Shaping a minibinder against a bacterial monooxygenase

The target is an antibiotic biosynthesis monooxygenase from Thermogemmatispora sp. The site combines a helical stretch with a nearby loop and strand, offering both charged and aromatic side chains.

Target sequence, possibly one domain of the protein: MYGTVAHCRIKPGSEAHLLAELRQFEQAQVPGAIATLVYRMDADAQECYIVVVFSDREAYLTNARSVEQDQRYRRMLSWLEGPPEWHDGEIIAPVGSLRPGQQPGQ

Starting binder, 80 residues: GKIYVIAVYPKSLEALKEVVEAIKGIDVKIGIVNDEYLRIAAKSKEDMEKVVEIARKMGYEVHVMIRPGSFNPYELLKNQ

This is the structural model for those sequences.
Amino acid sequence: MYGTVAHCRIKPGSEAHLLAELRQFEQAQVPGAIATLVYRMDADAQECYIVVVFSDREAYLTNARSVEQDQRYRRMLSWLEGPPEWHDGEIIAPVGSLRPGQQPGQ
Amino acid sequence: GKIYVIAVYPKSLEALKEVVEAIKGIDVKIGIVNDEYLRIAAKSKEDMEKVVEIARKMGYEVHVMIRPGSFNPYELLKNQ
């Protein structure tokens, strides 16, 4: 599995709009997309980490190159105070289930 | 270090070529995505700022993404 940890700041009052954009990403059923987690940090409610999980590196990069993802990114930027910092990497130890009732391939 | 990936949206092939010509002297890598936009990778904040200033002065929408310095920008610059 492969993905990114994106660090960003949410504009005041824009959390629900950001989450709506991420829900639209999930609904698009992008090939290889597995999960997205969004952290609101305890020390600063505007500080956010977005963790995105793909099945493999090529699926992640295919989406990152796509026009559709670029359009999603442009809409997402309207809810952020600046460009996120993207930290791409291989996920070497996925343990547990992220969604109750979701069955990862058993 | 950081890699700055700039997206510029000229929305025509002619305007896209004008942007490429205008930034020609700046130490950046350029990938044409399609007729509507291009991505430009800069290894310094100063070169990123030059690109952004030129594209905005030409009247185009511009966005920046920040990546780690070890990132290979050609991973994001391939044609569709």

At the outset, the binder's fourth strand hydrogen bonds to the backbone of the target's Trp86, while other binder residues reach the target's helical region from Arg57 to Leu77. All structures and binding effects here come from computation, not measurement. Each round mutates the binder and is compared with the best design so far. Its mutations are dropped unless said to be kept.

Round 1. What happens with lysine in place of Ala7 and isoleucine in place of Val28?

Result: The pair is predicted to be deleterious. Ala7 only grazes the target's Asp70, and Val28 has no lasting contact. The variant cannot be placed reliably on the target, and the contacts do not explain why.

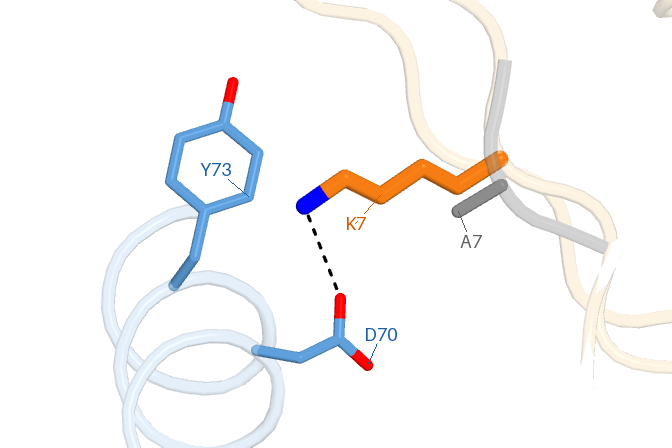
Lysine in place of Ala7 near the target's Asp70 and Tyr73, with old side chains gray, new ones orange and target residues blue in the close-ups. Here and below, any dashes link polar atoms that lie close in one sampled model; a bond that most other predictions lack is treated as absent in the text.

Round 2. What about aspartate in place of Glu61, isoleucine in place of Arg67 and tyrosine in place of Phe71?

Result: These mutations are expected to hurt, and the binding mode becomes uncertain. Glu61 forms a salt bridge with the target's Arg74, which a shorter acid may struggle to reach. Arg67 hydrogen bonds to the target's Tyr60, rests on Trp86 and pairs with Asp88; isoleucine lacks the polar tip for this. Phe71 has little contact to lose.

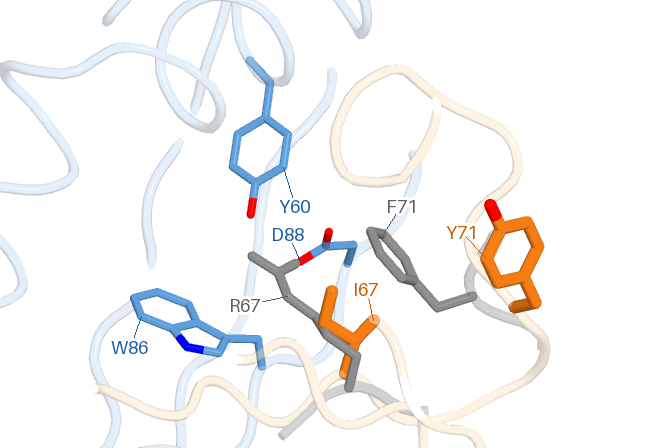
Isoleucine in place of Arg67 and tyrosine in place of Phe71, with the target's Tyr60, Trp86 and Asp88.

Round 3. How does the binder fare with histidine in place of Arg67 and glutamate in place of Lys78?

Result: Predicted binding is reduced, with no dependable placement. Lys78 lies against the target's like-charged Arg65, so glutamate looks reasonable there. Histidine, however, is shorter than arginine and mostly uncharged, and may give up the pairing with the target's Asp88.

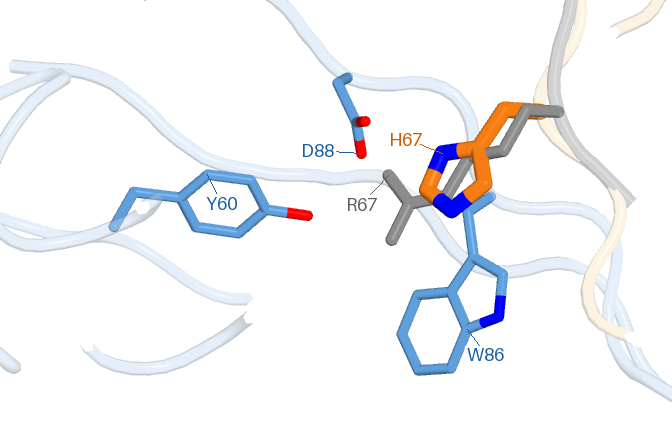
Histidine in place of Arg67, with the target's Tyr60, Trp86 and Asp88.

Round 4. What follows from lysine in place of Arg39, tyrosine in place of Pro68 and phenylalanine in place of Leu76?

Result: The set is predicted to be advantageous and is kept. Pro68 hardly meets the target, whereas Tyr68 lies against its Glu85 and His87 and makes a backbone hydrogen bond with Trp86. The binder's Ile66 also gains a backbone bond to the target's Pro84. Proline has no amide hydrogen, so replacing it plausibly extends the strand pairing, though the mutations share the credit.

Lys39 retains arginine's salt bridge to the target's Asp70 but loses its bond to the Ala64 backbone. Phe76 contacts the target's Arg65, where leucine touched Ala64.

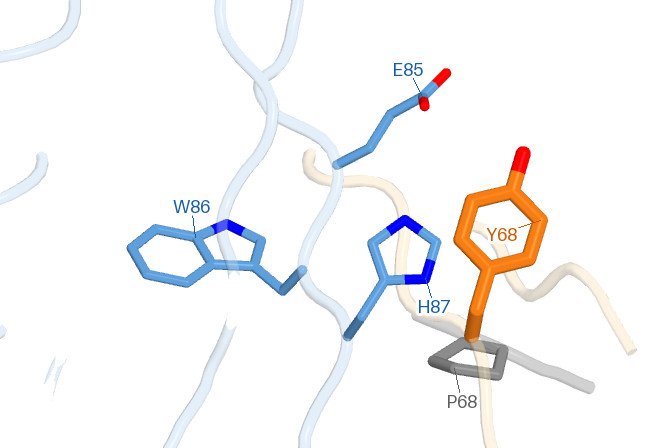
Tyrosine in place of Pro68, with the target's Glu85, Trp86 and His87.

Round 5. What is the effect of asparagine in place of Val33, lysine in place of Glu61 and phenylalanine in place of Arg67?

Result: The combination is predicted to be strongly damaging, and no reliable complex emerges. Val33 only brushes the target. Lys61 would put a positive charge by the target's Arg74, and Phe67 cannot pair with its Asp88, so losing these salt bridges is a likely cause.

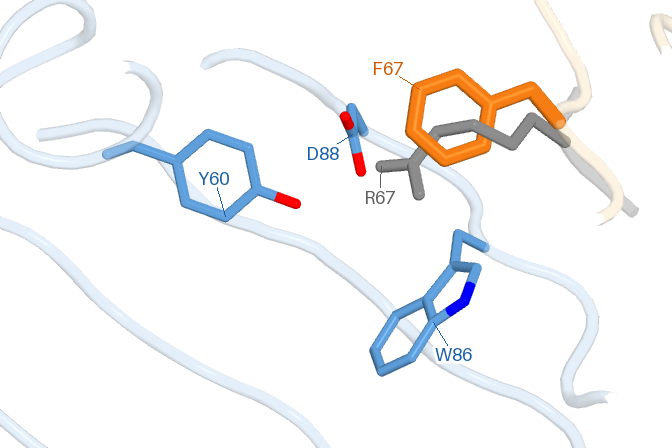
Phenylalanine in place of Arg67, with the target's Tyr60, Trp86 and Asp88.

Round 6. What comes of arginine in place of Tyr9 and asparagine in place of Tyr37?

Result: Together they are expected to hurt. Tyr9 hydrogen bonds to the target's Asp70 and packs against Asp70 and Arg74. Arg9 keeps only the Arg74 contact, where like charges probably repel. Asn37 trades packing on the target's Asp70 for a hydrogen bond, and the binder's Ile66 loses its bond to the target's Pro84.

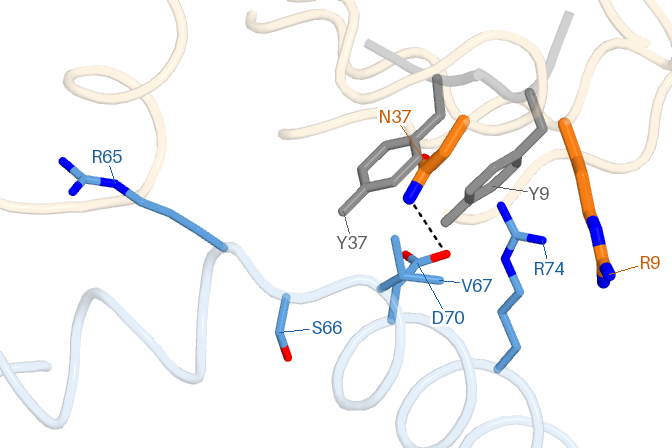
Arginine in place of Tyr9 and asparagine in place of Tyr37, near the target's Val67, Asp70 and Arg74.

Round 7. How do aspartate in place of Gly25 and aspartate in place of Met65 perform?

Result: They are predicted to be deleterious. Binder position 25 stays clear of the target. Asp65, like methionine, sits against the target's Tyr73 and Trp86, and it adds a hydrogen bond to Trp86. That bond may not repay the cost of stripping water from a charge beside aromatic rings.

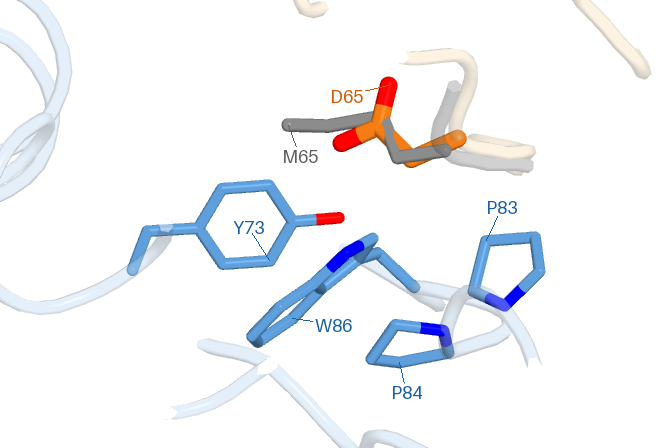
Aspartate in place of Met65, with the target's Tyr73, Pro83, Pro84 and Trp86.

Round 8. What about serine in place of Asn34, glutamine in place of Glu61 and leucine in place of Ile66?

Result: Predicted binding is reduced, and the binder's placement is unresolved. Asn34 is peripheral. Glutamine removes the charge that pairs with the target's Arg74. Ile66 packs on the target's Pro83 and Glu85, and leucine, which favors strands less, may support the backbone pairing less well.

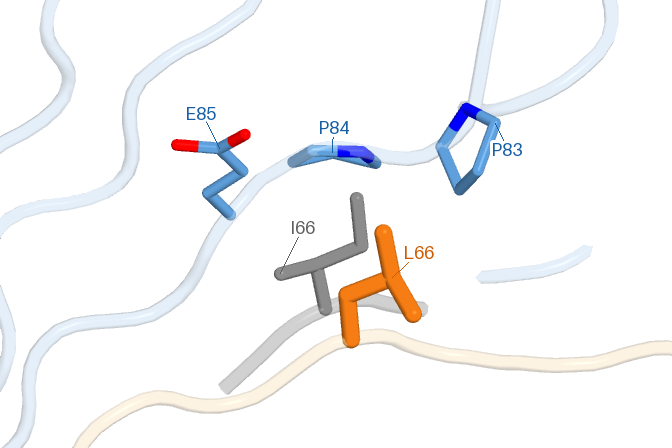
Leucine in place of Ile66, with the target's Pro83, Pro84 and Glu85.

Round 9. What happens with leucine in place of Lys39 and methionine in place of Phe76?

Result: This pair is predicted to be damaging, leaving no trustworthy binding mode. Leucine cannot reproduce lysine's salt bridge with the target's Asp70, and methionine removes the ring lying against its Arg65. Either could be responsible.

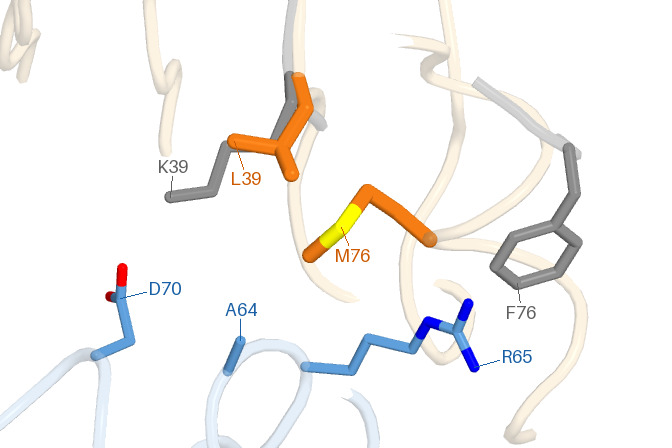
Leucine in place of Lys39 and methionine in place of Phe76, overlaid on the earlier design's pose, with the target's Ala64, Arg65 and Asp70.

Round 10. What do isoleucine in place of Glu61 and alanine in place of Val64 do?

Result: They are expected to hurt badly, and the variant finds no clear placement. Isoleucine offers no charge to the target's Arg74. Val64 bonds to the target's Tyr73 through its backbone, which alanine shares, but alanine may steady the strand less well.

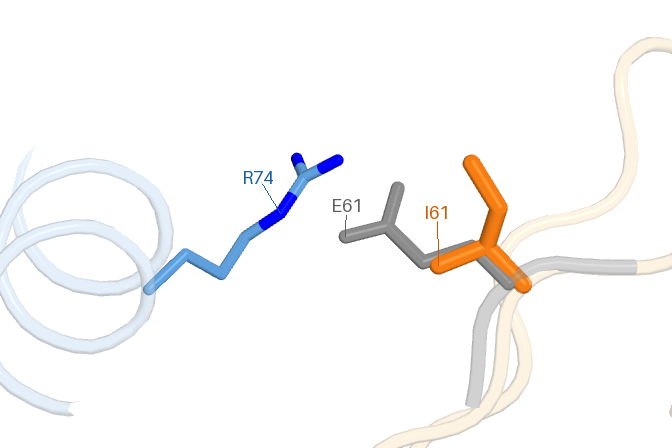
Isoleucine in place of Glu61, overlaid on the earlier design's pose, with the target's Arg74.

Round 11. How does the binder respond to threonine in place of Ile66 and proline in place of Tyr68?

Result: Predicted binding is sharply reduced, with no convincing complex. Both original residues pair with the target's backbone. Proline cannot donate a hydrogen bond to the target's Trp86, and threonine offers less nonpolar surface to its Pro83. The starting design does dock with Pro68, so the combination may matter.

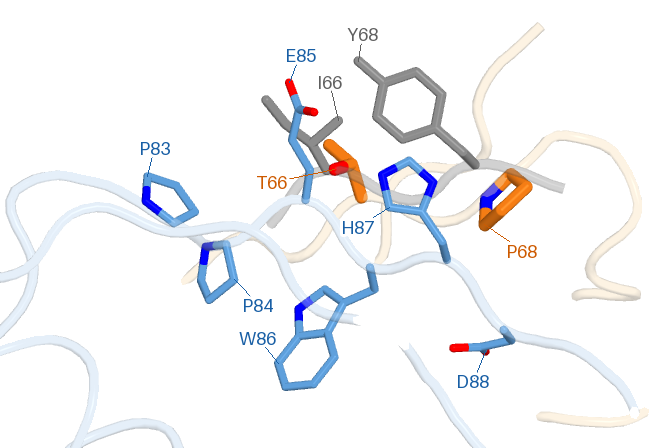
Threonine in place of Ile66 and proline in place of Tyr68, along the target's Pro83 to Asp88.

Round 12. What follows from threonine in place of Arg67, asparagine in place of Pro73 and lysine in place of Phe76?

Result: These are predicted to be highly deleterious, and the docking becomes uncertain. Threonine is probably too short for arginine's contacts with the target's Tyr60 and Asp88. Pro73 bonds through its backbone to the target's Arg65, and Lys76 would bring a like charge toward that same arginine.

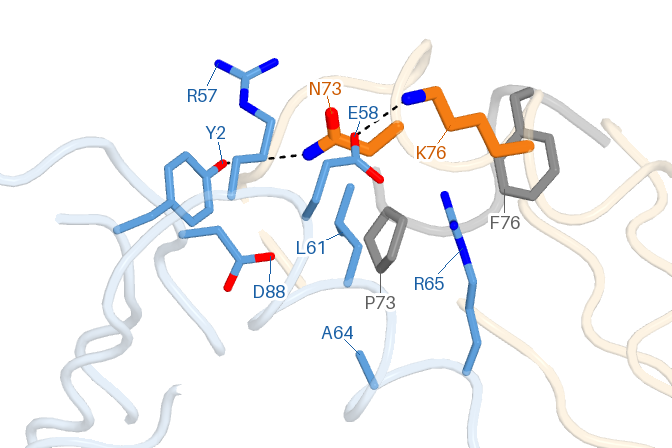
Asparagine in place of Pro73 and lysine in place of Phe76, near the target's Leu61, Ala64 and Arg65.

Round 13. What about asparagine in place of Tyr37 and asparagine in place of Tyr68?

Result: The pair is predicted to be neutral and is not adopted. Asn37 again swaps packing for a hydrogen bond to the target's Asp70. Asn68 loses contact with the target's Glu85, which regains a starting salt bridge with the binder's Lys2, but still touches His87 and bonds to the Trp86 backbone. This suggests that backbone matters more than ring at position 68, and that Arg9 was the larger problem in round 6.

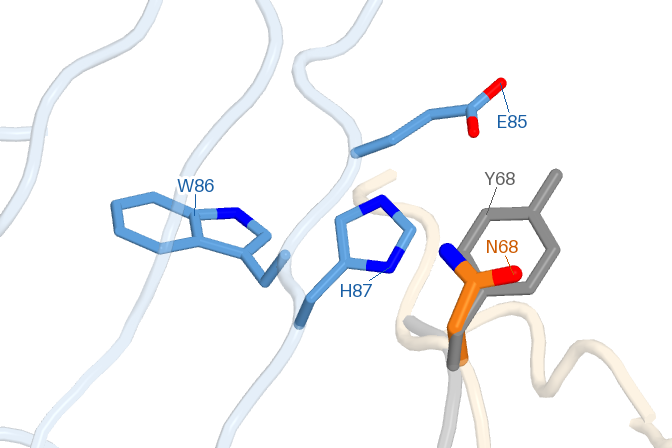
Asparagine in place of Tyr68, with the target's Glu85, Trp86 and His87.

Round 14. What is the effect of isoleucine in place of Val5 and lysine in place of Leu13?

Result: They are predicted to be beneficial and are kept. Neither position holds a contact with the target before or after, so the effect is presumably indirect. The target's Asp70 loses the binder's Tyr9 but gains a hydrogen bond from Tyr37 and packing from Lys39.

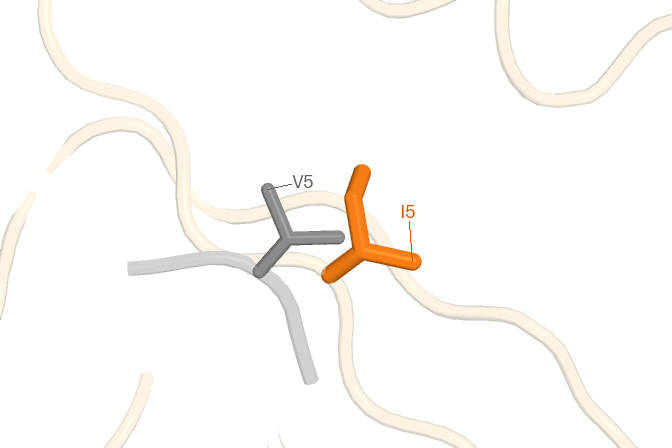
Isoleucine in place of Val5, with no target residue near enough to show.

Round 15. What comes of methionine in place of Ala7 and phenylalanine in place of Tyr9?

Result: Predicted binding is improved, and both are kept. Met7 reaches the target's Asp70 and Tyr73, which alanine does not. Phe9 preserves the packing on the target's Arg74, shedding a hydroxyl that no longer bonds to Asp70. The binder's Val64 and Met65 now touch the target's Pro83 and Pro84, respectively, and Arg67 replaces Val64 in bonding to the target's Tyr73. Fuller nonpolar packing is a plausible explanation.

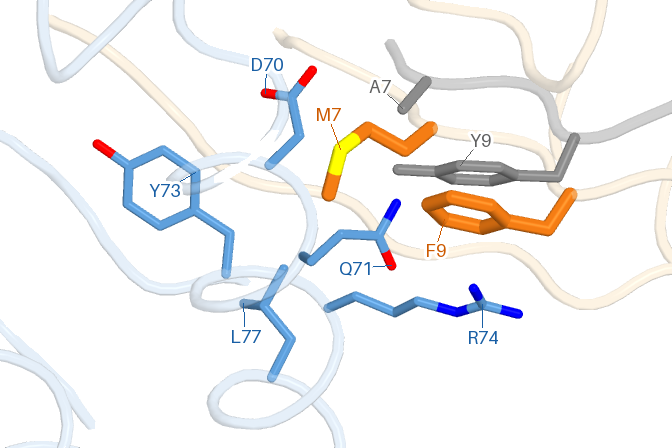
Methionine in place of Ala7 and phenylalanine in place of Tyr9, near the target's Asp70, Tyr73 and Arg74.

Round 16. How do threonine in place of Ile66, proline in place of Ser70 and aspartate in place of Glu75 fare?

Result: They are expected to hurt. Thr66 keeps the backbone bond to the target's Trp86 but loses the one to Pro84, along with packing on Pro83 and Glu85. Pro70 gives up serine's hydrogen bond to the target's Asp88, and Asp75 forms a salt bridge with the target's Arg57 instead of Arg65. A looser fit along the strand may account for the decline.

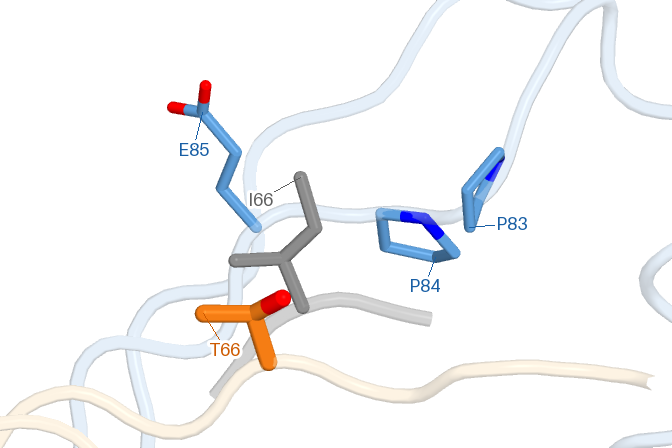
Threonine in place of Ile66, with the target's Pro83, Pro84 and Glu85.

The best design overall comes from round 15, carries the mutations of rounds 4, 14 and 15, and is predicted to be far better than the start, with a confidently modelled interface.

Its sequence: GKIYIIMVFPKSKEALKEVVEAIKGIDVKIGIVNDEYLKIAAKSKEDMEKVVEIARKMGYEVHVMIRYGSFNPYEFLKNQ

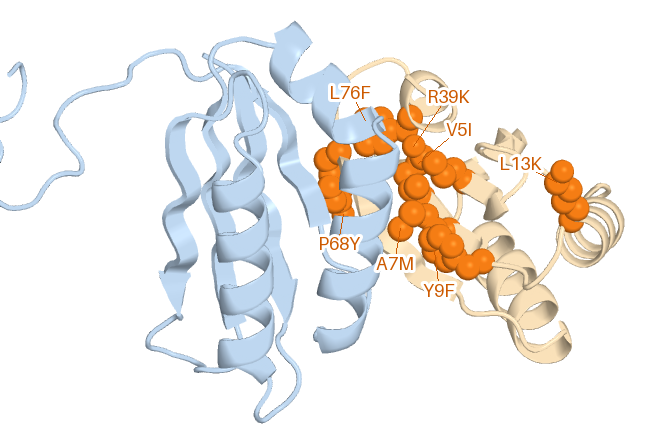
The complete complex, with the target pale blue, the binder pale orange and side chains that differ from the start as orange spheres.

The predictions favor a binder strand paired with the target's backbone at Pro84 and Trp86, with isoleucine at binder position 66 and a residue able to donate a backbone hydrogen bond at 68. They favor nonpolar side chains around the target's Tyr73 and Trp86, supplied by Met7 and Met65, and aromatic rings at binder positions 9 and 76.

Complementary charges surround this core: the binder's Lys39 meets the target's Asp70, Glu61 meets Arg74, Arg67 meets Asp88 and Glu75 meets Arg65. Every variant replacing Glu61 or Arg67 is predicted to fare worse, although each includes other mutations. With the same caution, the predictions argue against positive charge at binder positions 9 and 76, an acid at 65, threonine at 66 and proline at 68.